Researcher: A lone tryptophan marks the site on our target, 2-hydroxymuconate tautomerase.

The target sequence is: MPYVNIKITREGATAEQKRQLIEGATQLLVDVLGKNPATTVVVIDEVDTDNWGIGGIPVTERRRSEAKG

The starting minibinder, of 82 residues, is: SNPSATVIVRLPPGATEADVRAAAARAQTEAYEKKGIIFNMIVIVELDNKVPDSKAEELGEAFRRFLRGYKDVLIIDAYMDQ

Here is the predicted structure of the unmutated complex.
């Protein structure tokens, strides 16, 4: 069974956006690799912005800087 | 051990850190003005069998195109490893 893990920062993603991610990821494995969609697993992990770092800076702080400049 | 692959999508060749930062800042501003919500994303794909390098590359490109179609979402790294 192919497994796709999608990690996103918890910043208000909607159920529809998550559904589209699951459907789209599943379809990409069908289109490129011919995988059976019925046995492809997609899991979305929402990660608090305090728990996601880029360049050693939490996303919480990055968003604060981006909002103020 | 079980067969697996992680999708790793690298930045385009020739992109500098400044280019990436500038593009990210512009995309965040546009997303905020339209919806006020942005987020980061990492995609890891674990396959149940090994695939040719050309297929792994094709899948990574397909993920990059798919994720860039979300107007209010910043594209981040997608990882595939064989």

How do they meet?

Modeller: Every structure and outcome here is computed from a predicted interface, not measured. The binder's second strand pairs with the target strand running from Y3 to T9, while its second helix lies against target L21, L28 and V32.

Researcher: Binder E46, on the second strand, shares a backbone hydrogen bond with target Y3 and rests against it. Is E46K favourable or unfavourable for binding?

Modeller: Strongly favourable in the prediction, so it becomes the incumbent, our best design so far. K46 keeps the same contacts. Elsewhere, binder Q28 reaches target I54, while some packing on target P2 and L28 is lost. Charge reversal may help, but the contacts don't explain so large a gain.

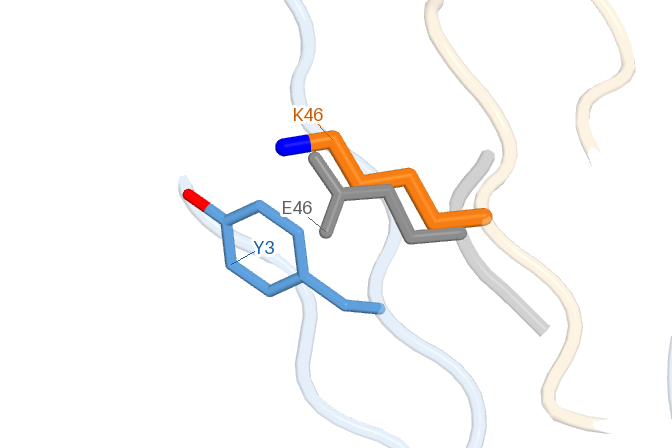
E46K beside target Y3, with the old side chain gray, the new one orange and target residues blue. These views use one predicted model apiece and draw its polar contacts as dashes; the description keeps to bonds found in a majority of the models.

Researcher: Next along that strand, L47 sits against target L33. True or false: L47K strengthens binding.

Modeller: False; predicted binding is far weaker, and L47 stays. Lysine finds no steady partner, the pose shifts, and binder N40 loses its backbone pairing with target T9. A charge is probably poorly tolerated on this hydrophobic patch.

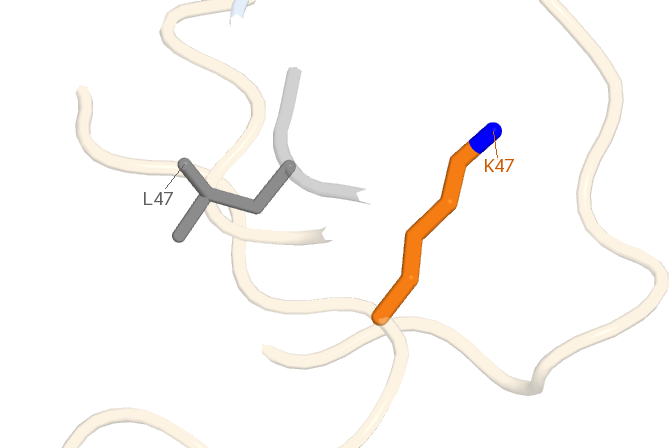
L47K, with the old binder laid onto the new pose and no target residue near enough to draw.

Researcher: Would you expect R10I+A25Q+N49D+D72N to help engagement? Binder loop residue N49 hydrogen-bonds to target K35. R10 in the first strand, A25 in the first helix and D72 in a loop have no steady target contact.

Modeller: No, the set is predicted to hinder it and is dropped. D49 forms a salt bridge with K35, and the others still lack steady contacts. That doesn't explain the loss, and no single mutation can be blamed.

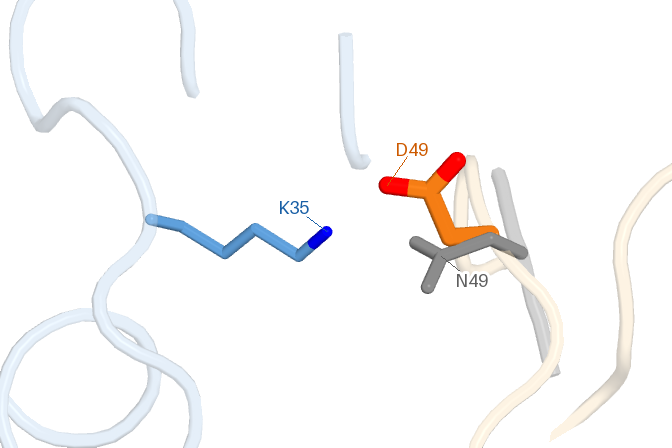
N49D beside target K35.

Researcher: Binder I44 pairs its strand backbone with target N5. Imagine the incumbent with only I44S changed. How would affinity compare?

Modeller: Predicted affinity is comparable, and I44 stays. Serine keeps the hydrogen bond, which needs only backbone atoms and may account for the tolerance here.

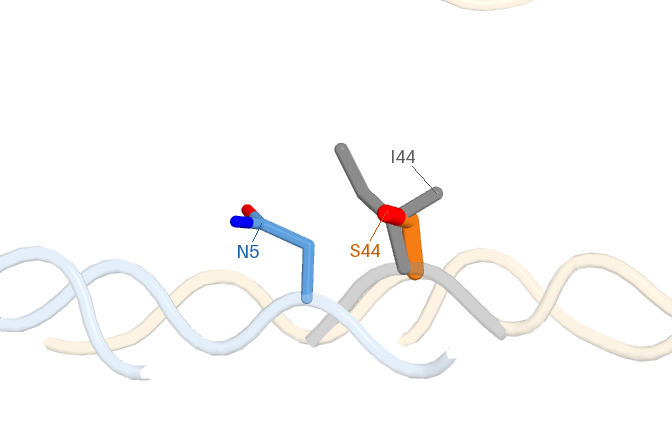
I44S beside target N5.

Researcher: L59, in the binder's second helix, touches target L29 and V32. Is L59Y favourable or unfavourable?

Modeller: Neither; it looks neutral in the model and isn't kept. Tyrosine touches target L28, V32 and L33, apparently exchanging one hydrophobic fit for a similar one.

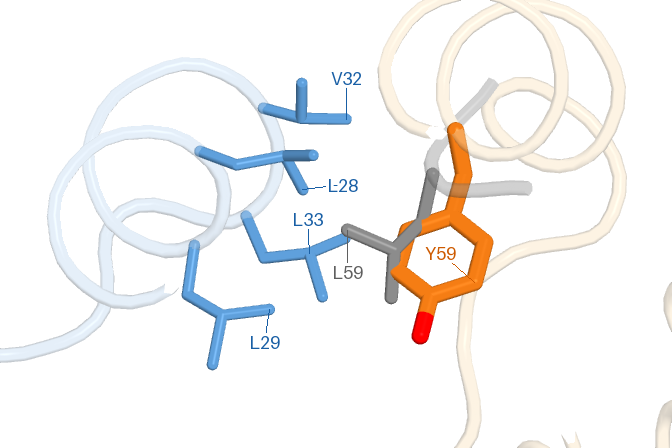
L59Y with target L28, L29, V32 and L33.

Researcher: Return to binder I44 and its backbone bond to target N5. True or false: I44Y strengthens binding.

Modeller: False; modelled binding weakens, so the incumbent stands. Tyrosine keeps the bond and adds packing against target Y3 and N5. The ring may be awkward to accommodate, though the contacts show no clear cause.

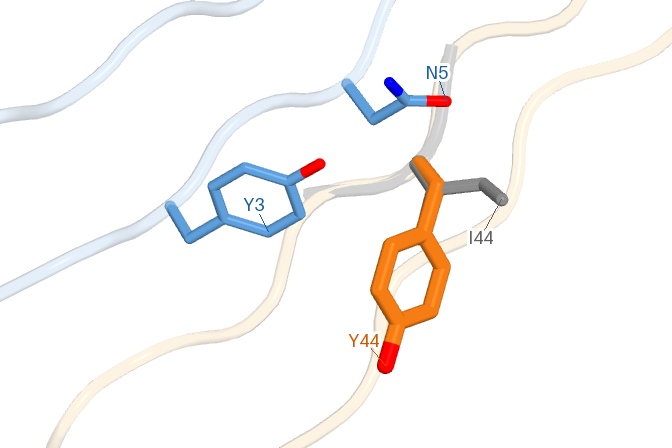
I44Y with target Y3 and N5.

Researcher: F66, in the binder's second helix, covers target L21, G24 and L28. Would you expect F66G to help?

Modeller: No, it is expected to hinder engagement, and F66 stays. Glycine makes no steady contact. The ring probably fills the hollow left by target G24, which lacks a side chain, and glycine may also loosen the binder's helix.

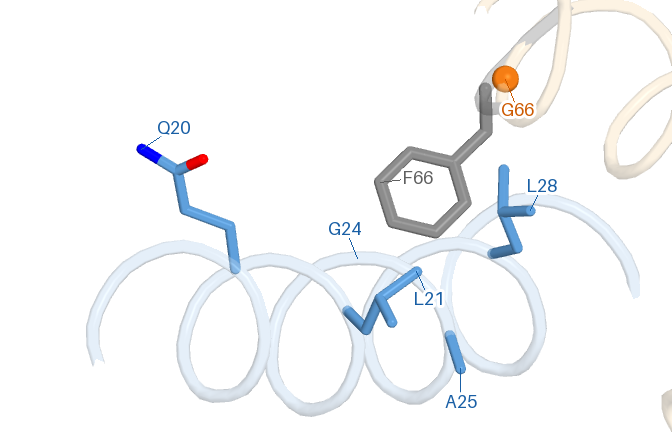
F66G with target Q20, L21, G24, A25 and L28.

Researcher: A turn earlier, binder A62 touches target L28. How would affinity compare with A62G alone?

Modeller: Computed affinity is roughly unchanged, and the mutation isn't adopted. Glycine only grazes L28, suggesting that alanine's methyl group contributes little.

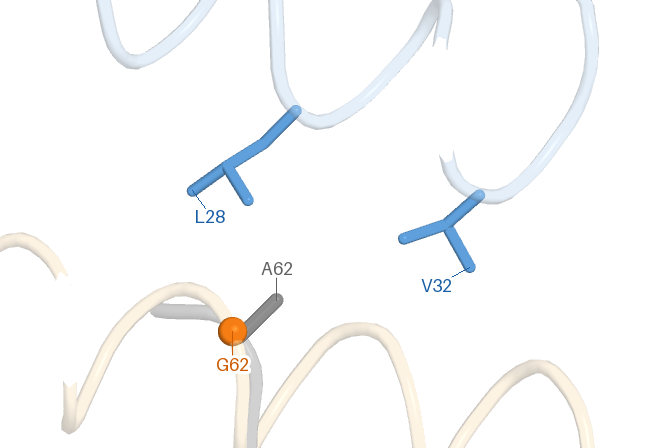
A62G with target L28 and V32.

Researcher: Take that same alanine against target L28. Is A62K favourable or unfavourable?

Modeller: Favourable, by prediction, and it joins E46K in the incumbent. Lysine lies against L28, plausibly using its hydrocarbon stem while its charge stays in water. Farther away, binder Q28 trades target I54 for a hydrogen bond to W52, and binder I38 meets target V59, so the benefit may not be wholly local.

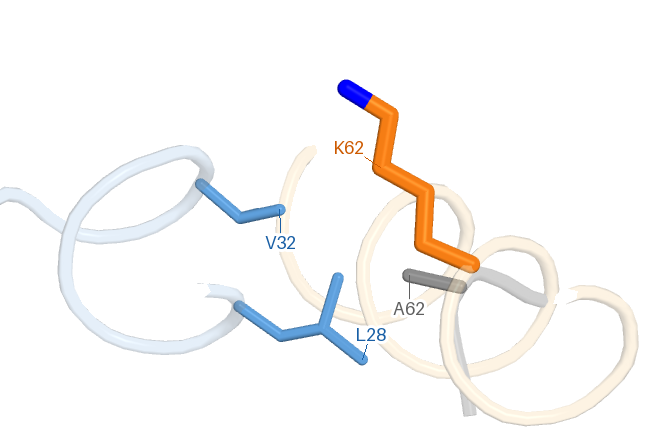
A62K with target L28 and V32.

Researcher: In this new incumbent, I44 still pairs with target N5. True or false: I44S strengthens binding here.

Modeller: False; predicted binding weakens, and I44 stays. The backbone bond survives, but binder Q28 and I38 lose their new contacts with target W52 and V59. Perhaps β-branched isoleucine steadies the strand in a way this arrangement needs. A mutation that is neutral in one background can be costly in another.

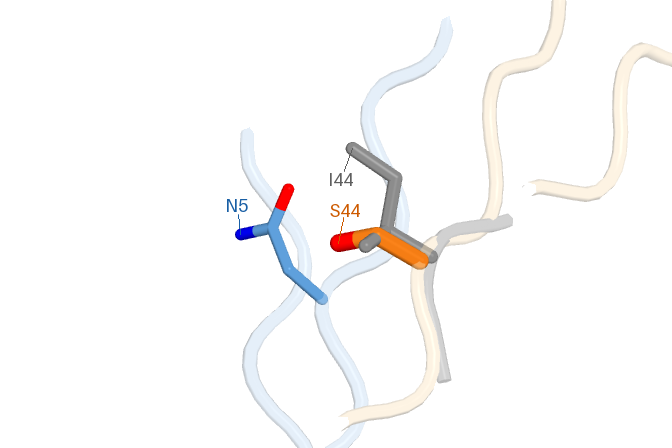
I44S next to target N5.

Researcher: Binder L47 now touches target P2 and L33. Would you expect L47Q to help?

Modeller: No, modelled engagement is far poorer, so leucine remains. Glutamine has no steady contact, and the binder takes a different pose. Since lysine also fares badly, losing the hydrophobic side chain seems a better explanation than charge alone.

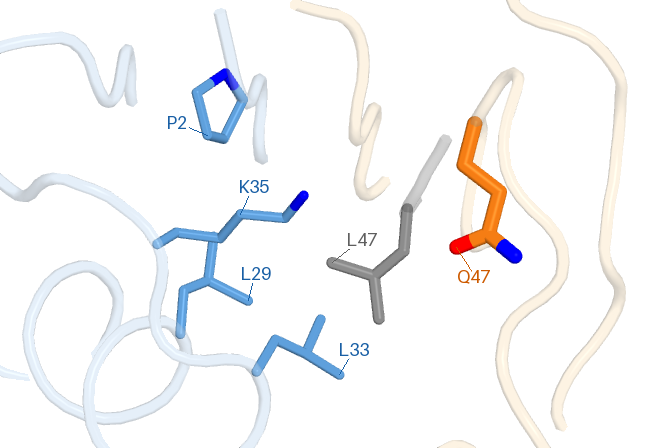
L47Q with target P2, L29, L33 and K35.

Researcher: Binder strand residue I42 pairs with the backbone of target K7 and leans on W52. Imagine only I42K changed. How would affinity compare?

Modeller: Predicted affinity is far lower, and I42 stays. Lysine keeps both contacts, but binder Q28 loses its bond to target W52 and binder Y32 leaves target R62, while binder F39 and N40 gain contacts. Lysine may be a poor substitute against the tryptophan, especially near positively charged K7.

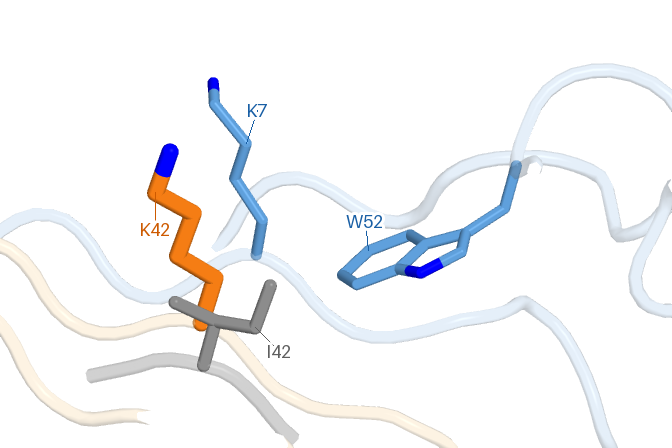
I42K with target K7 and W52.

Researcher: E58, in the binder's second helix, touches target V32. Is E58F favourable or unfavourable?

Modeller: Neither; the prediction is neutral, and E58 stays. Phenylalanine also touches V32 and reaches nothing new, so extra hydrophobic bulk seems to offer little here.

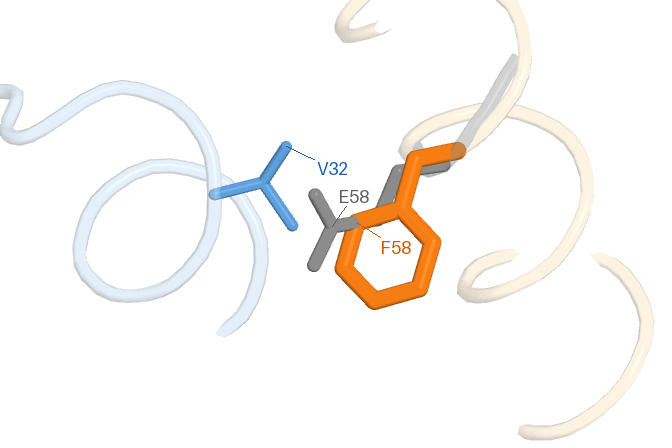
E58F beside target V32.

Researcher: M41, on the binder's pairing strand, nestles among target I6, I8 and L21. True or false: M41Q strengthens binding.

Modeller: False; computed binding is weaker, and methionine is retained. Glutamine keeps I6 and I8, but both it and binder Y70 lose target L21. A polar amide probably suits this oily space between strand and helix poorly.

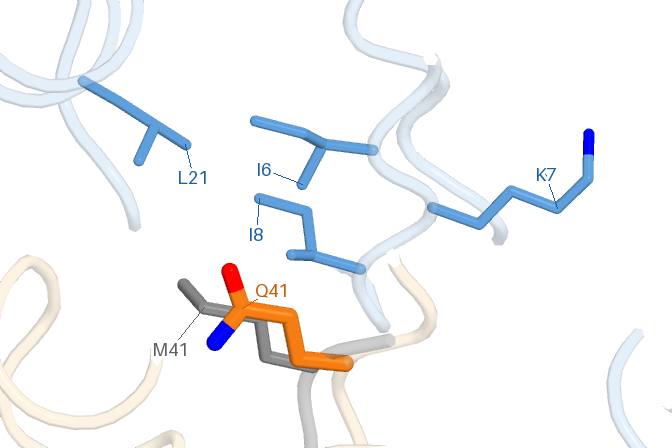
M41Q with target I6, K7, I8 and L21.

Researcher: Would you expect Q28M+N40T+S54K+D77I to help? Q28, in the binder's first helix, hydrogen-bonds to target W52. Loop residue N40 bonds to target R63 and the backbone of T9. S54 in the second helix and D77 in the third strand have no steady target contact.

Modeller: Yes, the set is predicted to help and enters the incumbent. T40 keeps the backbone bond and packs against T9, giving up R63. M28 only brushes target I54, while K54 and I77 make no steady contact. Binder F39 gains a backbone hydrogen bond to target W52. The loop may sit better, but this trial cannot credit any one mutation.

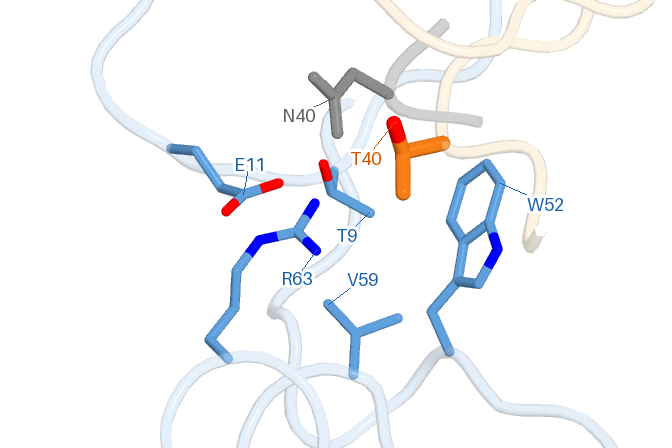
N40T with target T9, E11, W52, V59 and R63.

Researcher: Binder L59 now touches target L28, L29 and V32 from the second helix. How would affinity compare with L59M alone?

Modeller: Modelled affinity is comparable, so L59 stays. Methionine keeps those contacts and adds target L33. As with tyrosine, the position seems to accept another large hydrophobic side chain without benefit.

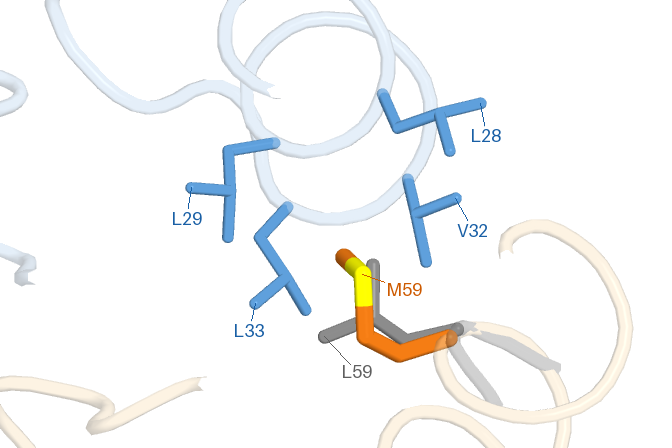
L59M with target L28, L29, V32 and L33.

Researcher: Which design is best overall?

Modeller: The one carrying Q28M+N40T+E46K+S54K+A62K+D77I. It is predicted to bind far better than the start, with a confidently modelled interface.

Its sequence is: SNPSATVIVRLPPGATEADVRAAAARAMTEAYEKKGIIFTMIVIVKLDNKVPDKKAEELGEKFRRFLRGYKDVLIIIAYMDQ

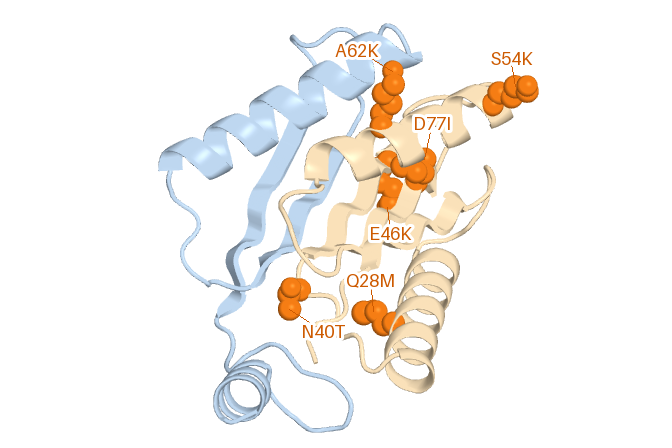
The whole final complex, with the target pale blue, the binder pale orange and side chains that differ from the start as orange spheres.

Researcher: What does this target want from a binder?

Modeller: The predictions favour backbone pairing from binder positions 40, 42, 44 and 46 to target T9, K7, N5 and Y3, supported by hydrophobic side chains. That means methionine at 41 against target I6, I8 and L21, isoleucine at 42 against W52, and leucine at 47 against L33. On the binder's helix, they favour phenylalanine at 66 over target G24 and lysine at 62 along L28. Lysine also does far better than glutamate at binder position 46, while 58 and 59 tolerate the replacements tried without gain.

They argue against polar or charged replacements at binder positions 41, 42 and 47, glycine at 66, and exchanging isoleucine at 44 for serine or tyrosine. Added contact alone does not reliably improve predicted binding.